# Binder replacements at the surface of molybdenum cofactor guanylyltransferase

The target is molybdenum cofactor guanylyltransferase from Dysosmobacter.

Target sequence: MLSPDSCAAVVLAGGQSRRMGRCKALLPLEDGTMLAHIARELAVFPERWLSANDPALGNGFPGKTIPDIYPSSGPLAGLHAVFQQIQKDWLFCVTCDMPRFTQEVASAMLAAFPPEADAMICVDGSGQVHPLCGIYARTALPILEQHLQSGDLRVMALLSELCAIPFETAGRFPDTLFLNINTPQAYNALLEKGGRDD

Starting antibody Fv, with heavy (H:) and light (L:) chains each numbered sequentially: VH: EVQLQQSGPELEKPGASVKISCMASGYIFPNYVMNWVKQSNGKSLEWIGNIATDNGDTRYNQKFKDKATLTVDKSSSTAYMQLKSLTSEDSAVYYCARGPISRRRGSALDYWGQGTSVTVSS VL: DIVMTQSPATLSVTPGDRVSLSCRASQSIYFYFHWYQQKSHESPRLLIKYNLNFGIPSRFSGSGSGSDFTLSINSVEPEDVGVYYCQNDYSEQITFGSGTKLEIK

In silico complex, binder last:
């Protein structure tokens, strides 16, 4: 069990989707941008970070923005950069493209996290692993750095070498929690459903 | 490709000592802990102990603390286990096995050596 | 020491069967738990770590927490013959179960 005060949070926004024709983090939703929505859902964390190589994405974000130290090295580089700046031993991460993410998910994961684990990551009802919705411990950092140095940037490869445990969301949260907005069609579908949720 | 190459079979007399080597390759040796496991005639596996390869700190199963001595040579990426005062009950296959850097828990043994057979005969 | 009790000791099956192997800890070990497979004349192989699968065949899955754990094989294949061991990873003294031997009729 972790308190929100012992854990920092990061929104991973390093990859800009060119298929959308616009930055996904700034796509409008009902009451602000996708990034602003995720930031509000992370308000349980006093210390919030934005992992982004474009500093303009940080305008209005309620926290600090940090670029990667290891260039062109994917989401592992984002986690690494934040760990270099924080004193806390735990880091909650979520991507900027999960419009259905809620604070209740973060709170449930903090409550379930055993301090001795290196990571806890979401697993949905189909068994799919969502490693960029999870809690990472500082104890993962030596292995994470090894992956950055060797160029094996696959997050599942990192997890295979850690005390990484599942957080099963089935029966607690709907599988639409992990809906990602990766195309204009998915974005438009979200906007149509967002006005009415049957 | 992670590999753990153990030294070959040993045939010894009661009262002797033997030193088994385990040479590691394919990973950053100080970032992992080396464990040793005994398997007697297809019986259940027994954990002997482990050694932190960065600083040489050891942990032993209480059953083996007066039997086994674990050491490492970082320059050759090699772990060693010495068994002393051999008896017929020490006849077994001995494995080295890699675990995560120890912090209290988290010792899943993800790669194993091929095993070293030790036979003690009178 | 935490005792790991495996059942059954031997499991004889037909290829294609769905099977379950049981492991019980003498106290709660939460999820600090692993499964190993050892085929004849081979070293043990880590199969399931904390109920997660990292590149082993998808027919294998682990479940359970606390003190009762299950390894499931949803369609047994002939190459699955071997002995399966569970491991406690909660205490500083690593302990293994006595094994379940899987064999084909």
């Amino acid at each position: 069990m972790l308190s929100p005060d012992s854990c920092a949070a990061v929104v991973l926004a390093g990859g800009q989707s060119r298929r959308m024709g616009r930055c996904k983090a700034l796509l409008p939703l009902e009451d602000g941008t996708m990034l602003a929505h995720i930031a509000r859902e992370l308000a349980v964390f006093p210390e919030r970070w934005l992992s982004a190589n474009d500093p303009a994405l940080g305008n209005g974000f309620p926290g600090k923005t940090i670029p990667d130290i290891y260039p062109s090295s994917g989401p592992l580089a984002g986690l690494h950069a934040v760990f270099q700046q924080i004193q806390k031993d735990w880091l909650f991460c979520v991507t900027c493209d999960m419009p259905r993410f809620t604070q209740e998910v973060a709170s449930a994961m903090l409550a379930a996290f055993p301090p001795e684990a290196d990571a806890m990551i979401c697993v949905d009802g189909s068994g799919q692993v969502h490693p960029l919705c999870g809690i990472y411990a500082r104890t993962a950092l030596p292995i994470l750095e090894q992956h950055l140095q060797s160029g094996d940037l696959r997050v599942m490869a990192l997890l295979s070498e850690l005390c990484a445990i599942p957080f099963e969301t089935a029966g607690r949260f709907p599988d639409t929690l992990f809906l990602n907005i990766n195309t204009p069609q998915a974005y438009n579908a979200l906007l149509e459903k967002g006005g009415r949720d049957d | 490709e992670v590999q753990l190459q153990q030294s070959g079979p040993e045939l010894e007399k009661p009262g002797a000592s033997v030193k088994i080597s385990c040479m590691a390759s394919g990973y950053i040796f100080p970032n992992y802990v080396m464990n040793w496991v005994k398997q007697s005639n297809g019986k259940s596996l027994e954990w002997i102990g482990n050694i932190a390869t960065d600083n040489g700190d050891t942990r032993y199963n209480q059953k083996f603390k007066d039997k086994a001595t674990l050491t490492v040579d970082k320059s050759s990426s090699t772990a060693y286990m010495q068994l002393k005062s051999l008896t017929s009950e020490d006849s077994a296959v001995y494995y080295c096995a890699r675990g995560p850097i120890s912090r209290r828990r988290g010792s899943a043994l993800d790669y194993w050596g091929q095993g070293t057979s030790v036979t003690v005969s009178s | 020491d935490i005792v790991m009790t495996q059942s059954p000791a031997t499991l004889s099956v037909t290829p294609g069967d769905r099977v379950s192997l049981s492991c019980r800890a003498s106290q709660s070990i939460y999820f600090y738990f692993h499964w190993y497979q050892q085929k004849s004349h081979e070293s043990p192989r880590l199969l399931i770590k904390y109920n997660l699968n990292f590149g082993i065949p998808s027919r294998f899955s682990g479940s359970g927490s606390g003190s009762d754990f299950t390894l499931s094989i949803n369609s047994v294949e002939p190459e699955d013959v071997g002995v399966y061991y569970c491991q406690n990873d909660y205490s500083e003294q690593i302990t293994f179960g006595s094994g379940t031997k899987l064999e084909i009729k």

All structures and outcomes here are computed predictions, untested by experiment.

## CDR-H1 and the light-chain contacts

Round 1 replaces I to L at position H:28, Y to F at H:32, K to E at L:49 and Y to F at L:50. In the model, this renders the binder far less sticky toward the target than the starting design, which remains the running best.

Originally, H:I28 rests against target Q146, H:Y32 hydrogen-bonds to target Q146 and E161, and L:Y50 lies along target C163, A164 and I165. Framework residue L:K49 hydrogen-bonds to the target backbone at S160 and L162. The variant has no reliable pose, but phenylalanine and glutamate side chains cannot donate those bonds.

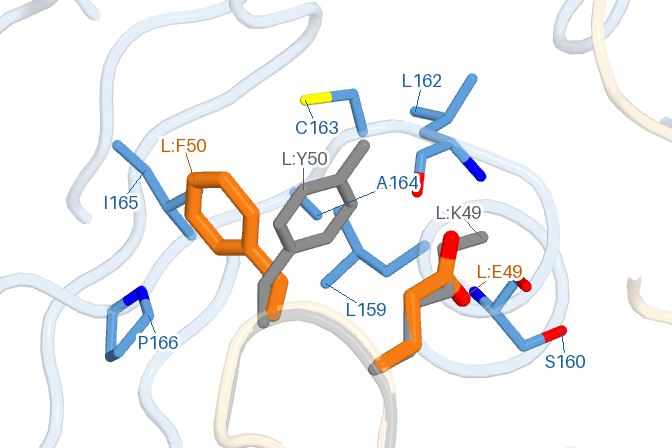
Y to F at L:50 and K to E at L:49 are overlaid on the earlier pose near target S160 and L162 to I165, with old side chains gray, new ones orange and the target blue. Dashes in these pictures mark polar contacts in a single prediction; the text goes by what most predictions agree on, which may be fewer bonds.

Round 2 tries Y to N at H:32 and Y to F at L:50. With both present, the binder's hold is predicted to loosen, so neither is kept. The model cannot place this variant with confidence. Asparagine may be too short to reach target Q146 and E161 or cover I143 as H:Y32 does, while L:50 loses only a hydroxyl.

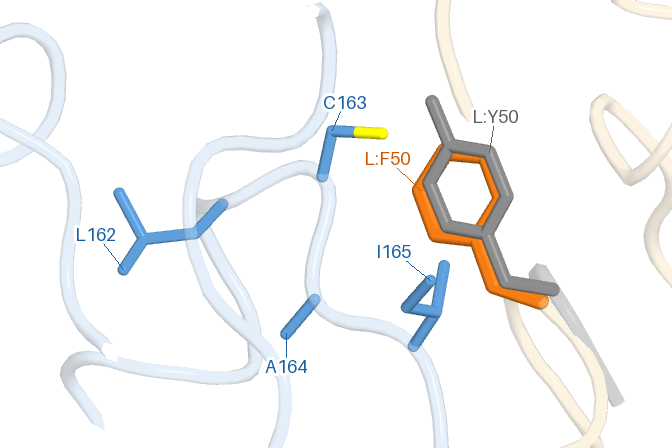
Y to F at L:50 is shown beside target L162 to I165.

Round 3 pairs R to H at H:103 with Y to L at L:32. The pair likely disfavors complex formation strongly and is dropped. In the running best, H:R103 of CDR-H3 forms a salt bridge with target D118, and L:Y32 of CDR-L1 hydrogen-bonds to target E116. No dependable pose emerges, perhaps because a mostly neutral histidine and a nonpolar leucine leave this acidic loop without its partners.

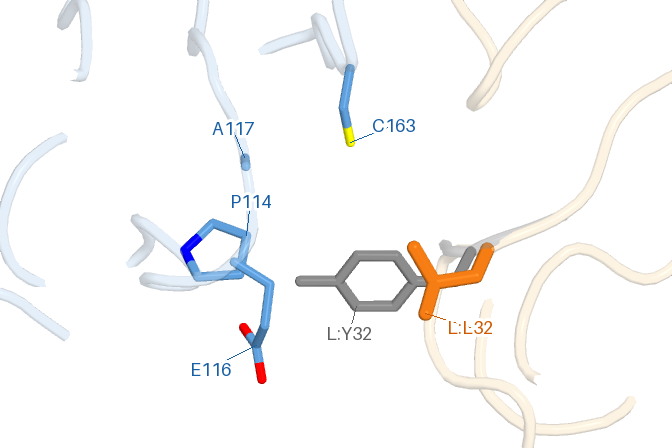
Y to L at L:32 is shown with target P114, E116, A117 and C163.

Round 4 brings Y to H at L:32 and K to D at L:49. There is reason to expect much weaker binding, and the running best stands. The new contacts are uncertain. Histidine may fall short of target E116, and aspartate would put negative charge near the target backbone oxygens that presumably accept the lysine's hydrogen bonds.

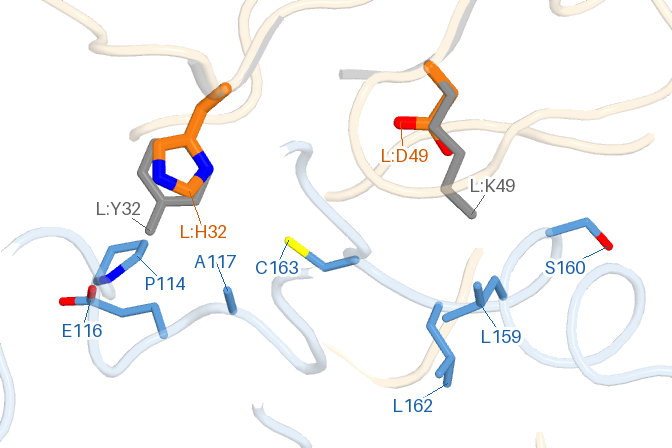
Y to H at L:32 and K to D at L:49 are overlaid on the earlier pose near target E116, S160 and L162.

Round 5 revisits both sites, with Y to F at L:32 and K to I at L:49. These changes greatly decrease predicted affinity and are discarded. Again the pose is unresolved. Neither side chain can hydrogen-bond, whether to target E116 or to the target backbone. Since isoleucine is neutral, the trouble at L:49 may be losing a donor, beyond any charge repulsion.

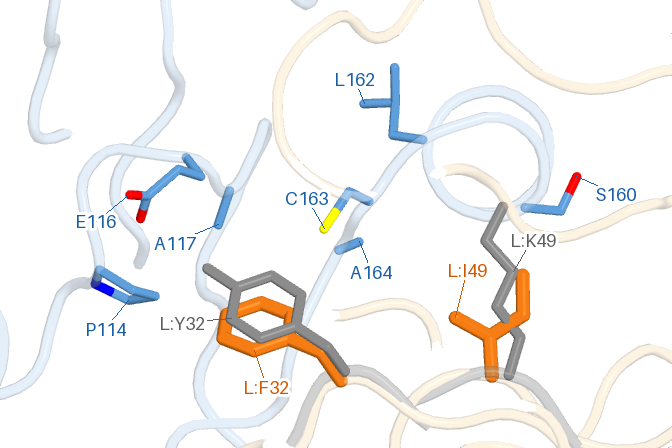
Y to F at L:32 and K to I at L:49 are overlaid on the earlier pose near target E116, S160 and L162.

Round 6 combines Y to K at H:32 with F to Y at L:31. The modelled binder is about as sticky as before, so the running best is unchanged.

H:K32 trades the tyrosine's contacts for a salt bridge with target E161, and L:Y31 extends the ring's packing from target I165 to P166. Nearby, L:Y30 meets target P115, and L:Y32 bonds to the target backbone at P115 and A117. However, H:I28 and H:N31 let go of target Q146. The gains and losses appear to cancel.

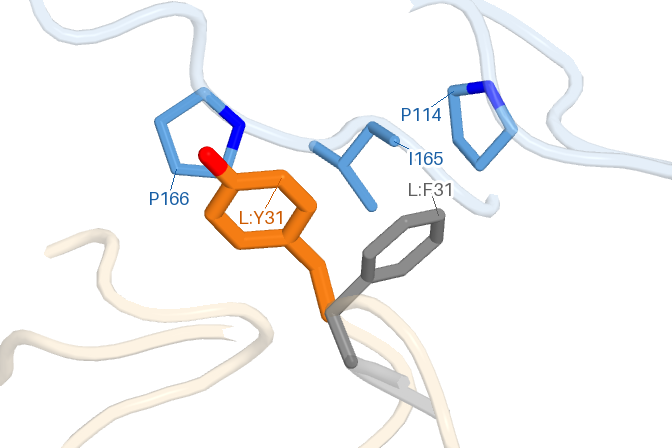
F to Y at L:31 is shown against target P114, I165 and P166.

Round 7 makes N to D at H:31, G to E at H:99, R to N at H:104 and F to H at L:31. With these in place, the hold is expected to loosen greatly, and none is kept. Beforehand, H:N31 bonds to target Q146 and L:F31 leans on target I165, while H:G99 and H:R104 have no lasting contact. The variant cannot be placed reliably. Adding two acids and removing a base plausibly suits this acidic site poorly.

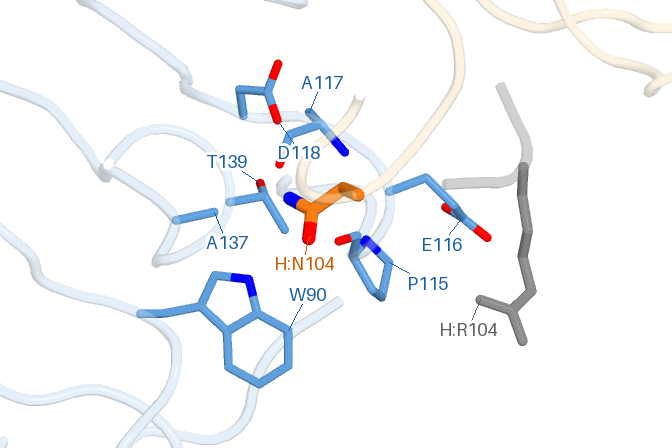
R to N at H:104 is overlaid on the earlier pose near target P115 to D118 and T139.

Round 8 introduces I to L at H:28, Y to S at H:32, Y to N at L:32 and Y to V at L:50. The set likely disfavors complex formation strongly and is left behind. No trustworthy pose results. Three tyrosines shrink at once, which may sacrifice both the reach to target E116, Q146 and E161 and the cover over target C163 to I165.

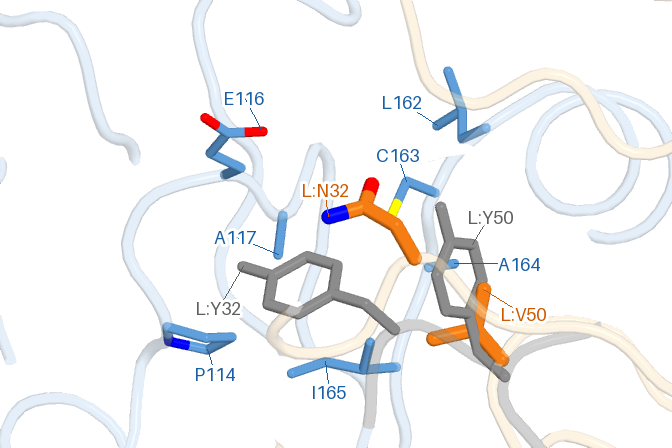
Y to V at L:50 and Y to N at L:32 are shown with target E116 and C163 to I165.

Round 9 tests N to D at H:31 and F to L at L:54, in CDR-L2. Binding is expected to be weaker, so the starting design remains the running best.

H:D31 loses the bond to target Q146, and L:L54 still touches target L159 and S160 but misses M156, which the larger ring reaches. The binder shifts, and H:I28 and H:Y32 also lose contacts with Q146. New contacts from H:R105 to target D118 and T139, and from L:F31 to target C163, apparently do not compensate.

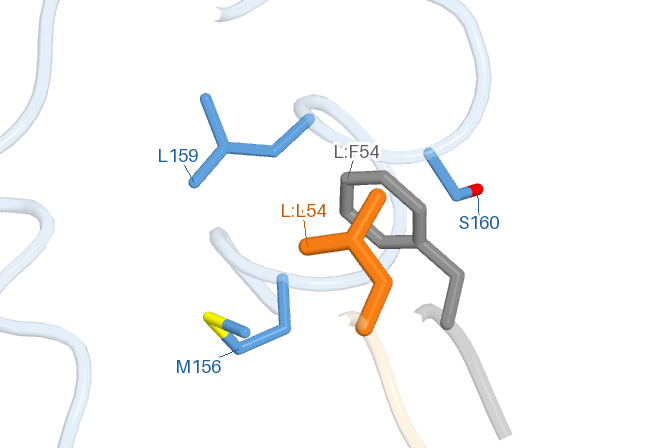
F to L at L:54 is shown against target M156, L159 and S160.

Round 10 tries N to M at H:31 and Y to K at L:50. The changes sharply decrease computed affinity and are not retained. The pose is uncertain, but methionine lacks the amide that bonds to target Q146, and lysine would bring a charge to the largely nonpolar target stretch C163 to I165.

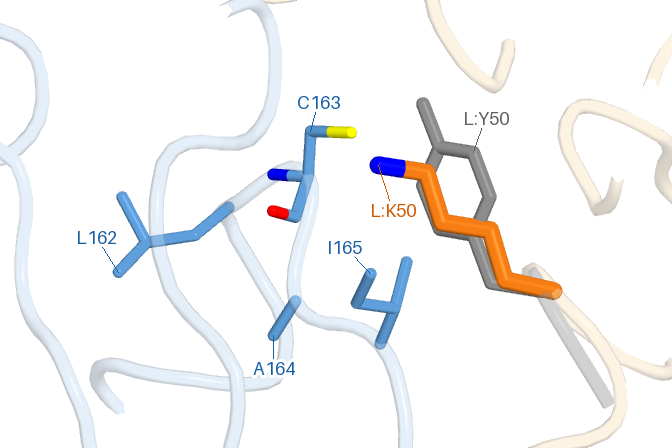
Y to K at L:50 is overlaid on the earlier pose beside target L162 to I165.

## CDR-H3, CDR-L1 and the acidic loop

Round 11 makes P to R at H:100 and F to S at L:31. In the model, this renders the binder stickier, and the variant becomes the running best.

Where proline has no lasting contact, H:R100 forms a salt bridge with target D118 and lies against target L162. L:S31 only grazes target I165, on which the phenylalanine rests. The long, positive arginine is the likelier source of the gain, though it is not tested alone.

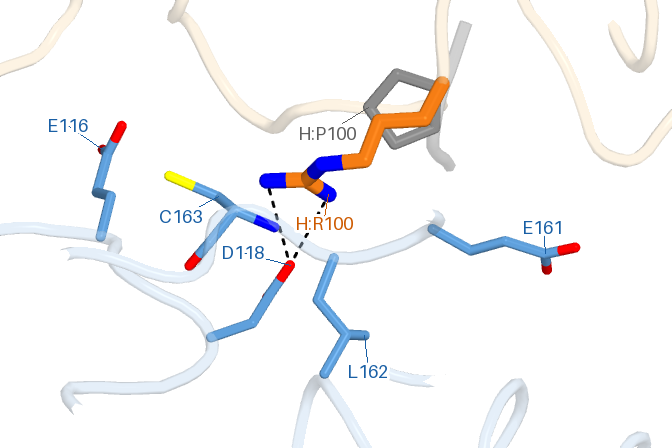
P to R at H:100 is shown among target E116, D118, E161 and L162.

Round 12 applies S to L at H:102 and S to F at L:31 to that design. With both present, the predicted hold loosens, and the round 11 design stays.

Neither residue at H:102 engages the target steadily. L:F31 packs against target P114 and I165, but L:Y32 loses those same contacts, and H:R100 leaves target L162. The two neighboring rings may compete for one surface, although the leucine could also be responsible.

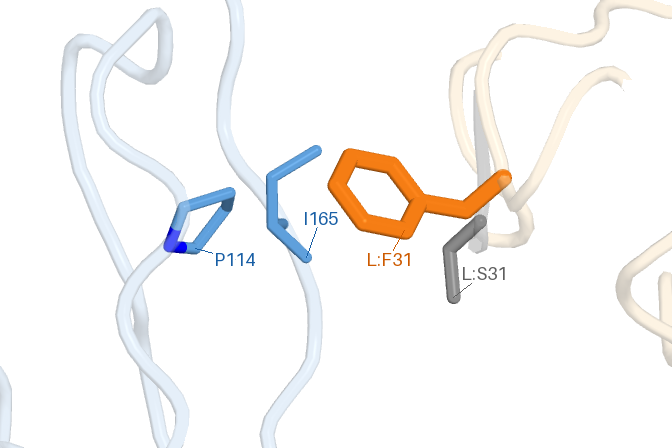
S to F at L:31 is shown beside target P114 and I165.

Round 13 brings R to H at H:104, R to K at H:105, S to T at L:31 and Y to F at L:32. Together they likely favor complex formation, and all enter the running best.

H:H104 packs against target E116 and C163, where arginine merely brushes E116. L:F32 gives up the tyrosine's contact with target I165 and its bond to the P115 backbone, and sits against P114, E116 and C163. H:R103 now bonds to that backbone and touches target T139. L:T31, like serine, hardly reaches I165.

Meanwhile, H:K105 loses the arginine's salt bridge with target E116, and H:R100 leaves target D118 and L162, so the contacts do not fully explain the gain. Because L:F32 is tolerated here, suspicion in round 5 falls more on the loss of L:K49.

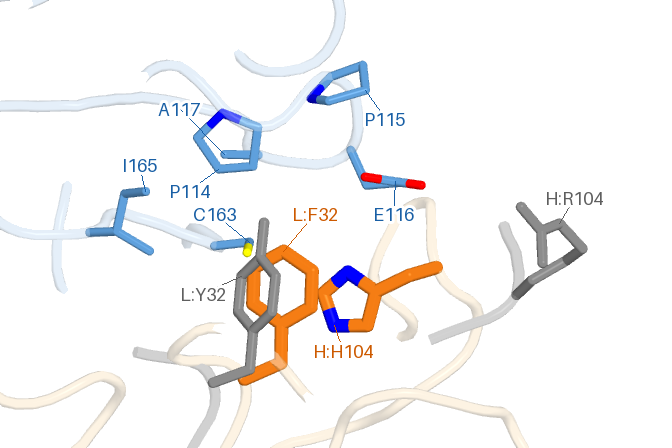
Y to F at L:32 and R to H at H:104 are shown around target P114, E116 and C163.

Round 14 pairs Y to K at L:30 with T to F at L:31. There is reason to expect stronger binding, and the pair joins the running best.

L:K30 forms a salt bridge with target E116, where tyrosine has no steady partner, and L:F31 covers target P114, C163 and I165. H:R103 gains a bond to the target's E116 backbone and a salt bridge with D118. These seem to outweigh packing lost by H:H104, L:Y50 and L:L52. Set beside round 12, this suggests that the value of a ring at L:31 depends on its neighbors.

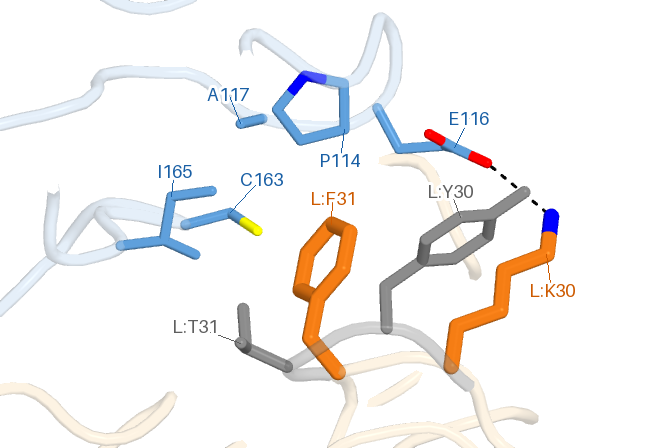
T to F at L:31 and Y to K at L:30 are shown with target P114, E116, C163 and I165.

## Around target E161 and its helix

Round 15 tests R to L at H:100 and K to L at L:30. The changes greatly decrease predicted affinity and are dropped. In the running best, H:R100 now lies against target I143, hydrogen-bonds to Q146 and pairs with E161, while L:K30 pairs with target E116. The variant has no credible pose, plausibly because leucines can form neither salt bridge.

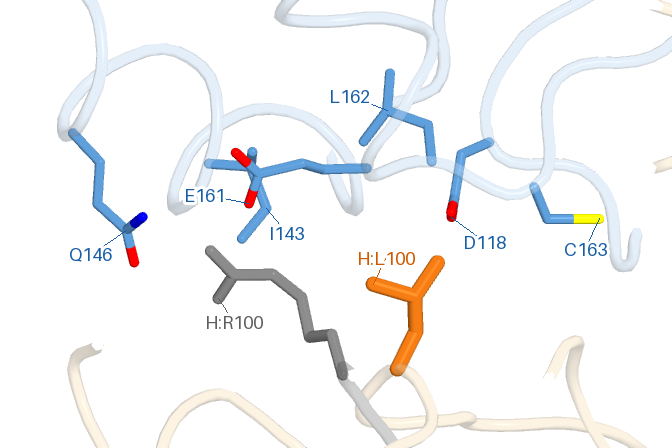
R to L at H:100 is shown near target I143, Q146 and E161.

Round 16 tries Y to W at H:32 and F to Y at L:54. The modelled binder is less sticky, so the running best stands.

L:Y54 keeps the packing against target M156, L159 and S160 and adds a bond to the L159 backbone, while L:Y50 regains target A164. H:W32 still touches target E161 but loses the hydrogen bond. H:R100 also loses its bonds to target Q146 and E161, and H:R103 its salt bridge with target D118. The bulkier tryptophan may disturb CDR-H3, though the two replacements cannot be separated.

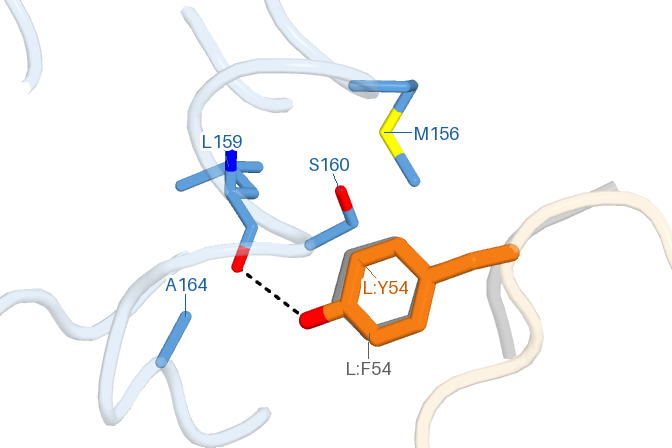
F to Y at L:54 is shown against target M156, L159 and S160.

## The whole interface

The best design overall comes from round 14, with a confidently modelled interface and far better predicted binding than the start. It carries H:R100, H:H104, H:K105, L:K30 and L:F32, with L:31 back to phenylalanine.

Final sequence: VH: EVQLQQSGPELEKPGASVKISCMASGYIFPNYVMNWVKQSNGKSLEWIGNIATDNGDTRYNQKFKDKATLTVDKSSSTAYMQLKSLTSEDSAVYYCARGRISRHKGSALDYWGQGTSVTVSS VL: DIVMTQSPATLSVTPGDRVSLSCRASQSIKFFFHWYQQKSHESPRLLIKYNLNFGIPSRFSGSGSGSDFTLSINSVEPEDVGVYYCQNDYSEQITFGSGTKLEIK

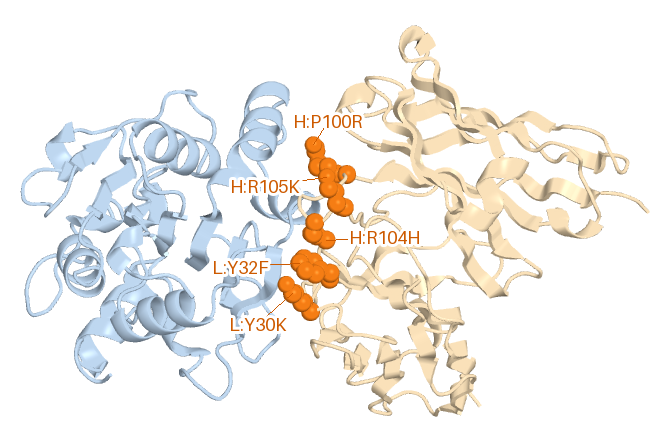
The final complex shows the target in pale blue, the binder in pale orange and side chains that differ from the start as orange spheres.

The predictions favor long, positive side chains facing the target's acids: L:K30 at E116, H:R103 at D118 and H:R100 at E161, supported by a hydrogen bond from H:Y32. They also favor keeping L:K49 as a donor to the target backbone at S160 and L162.

The nonpolar surfaces appear to want rings. L:F31 and L:Y50 cover target C163 and I165, L:F32 rests on target E116, and L:F54 spans target M156, L159 and S160. L:N51 and L:L52 complete the packing at target P166.

Although every replacement is tested in company, the predictions argue against adding acids, swapping the salt-bridging residues of the final design for neutral ones, replacing L:K49, or shrinking the rings at H:32, L:50 and L:54.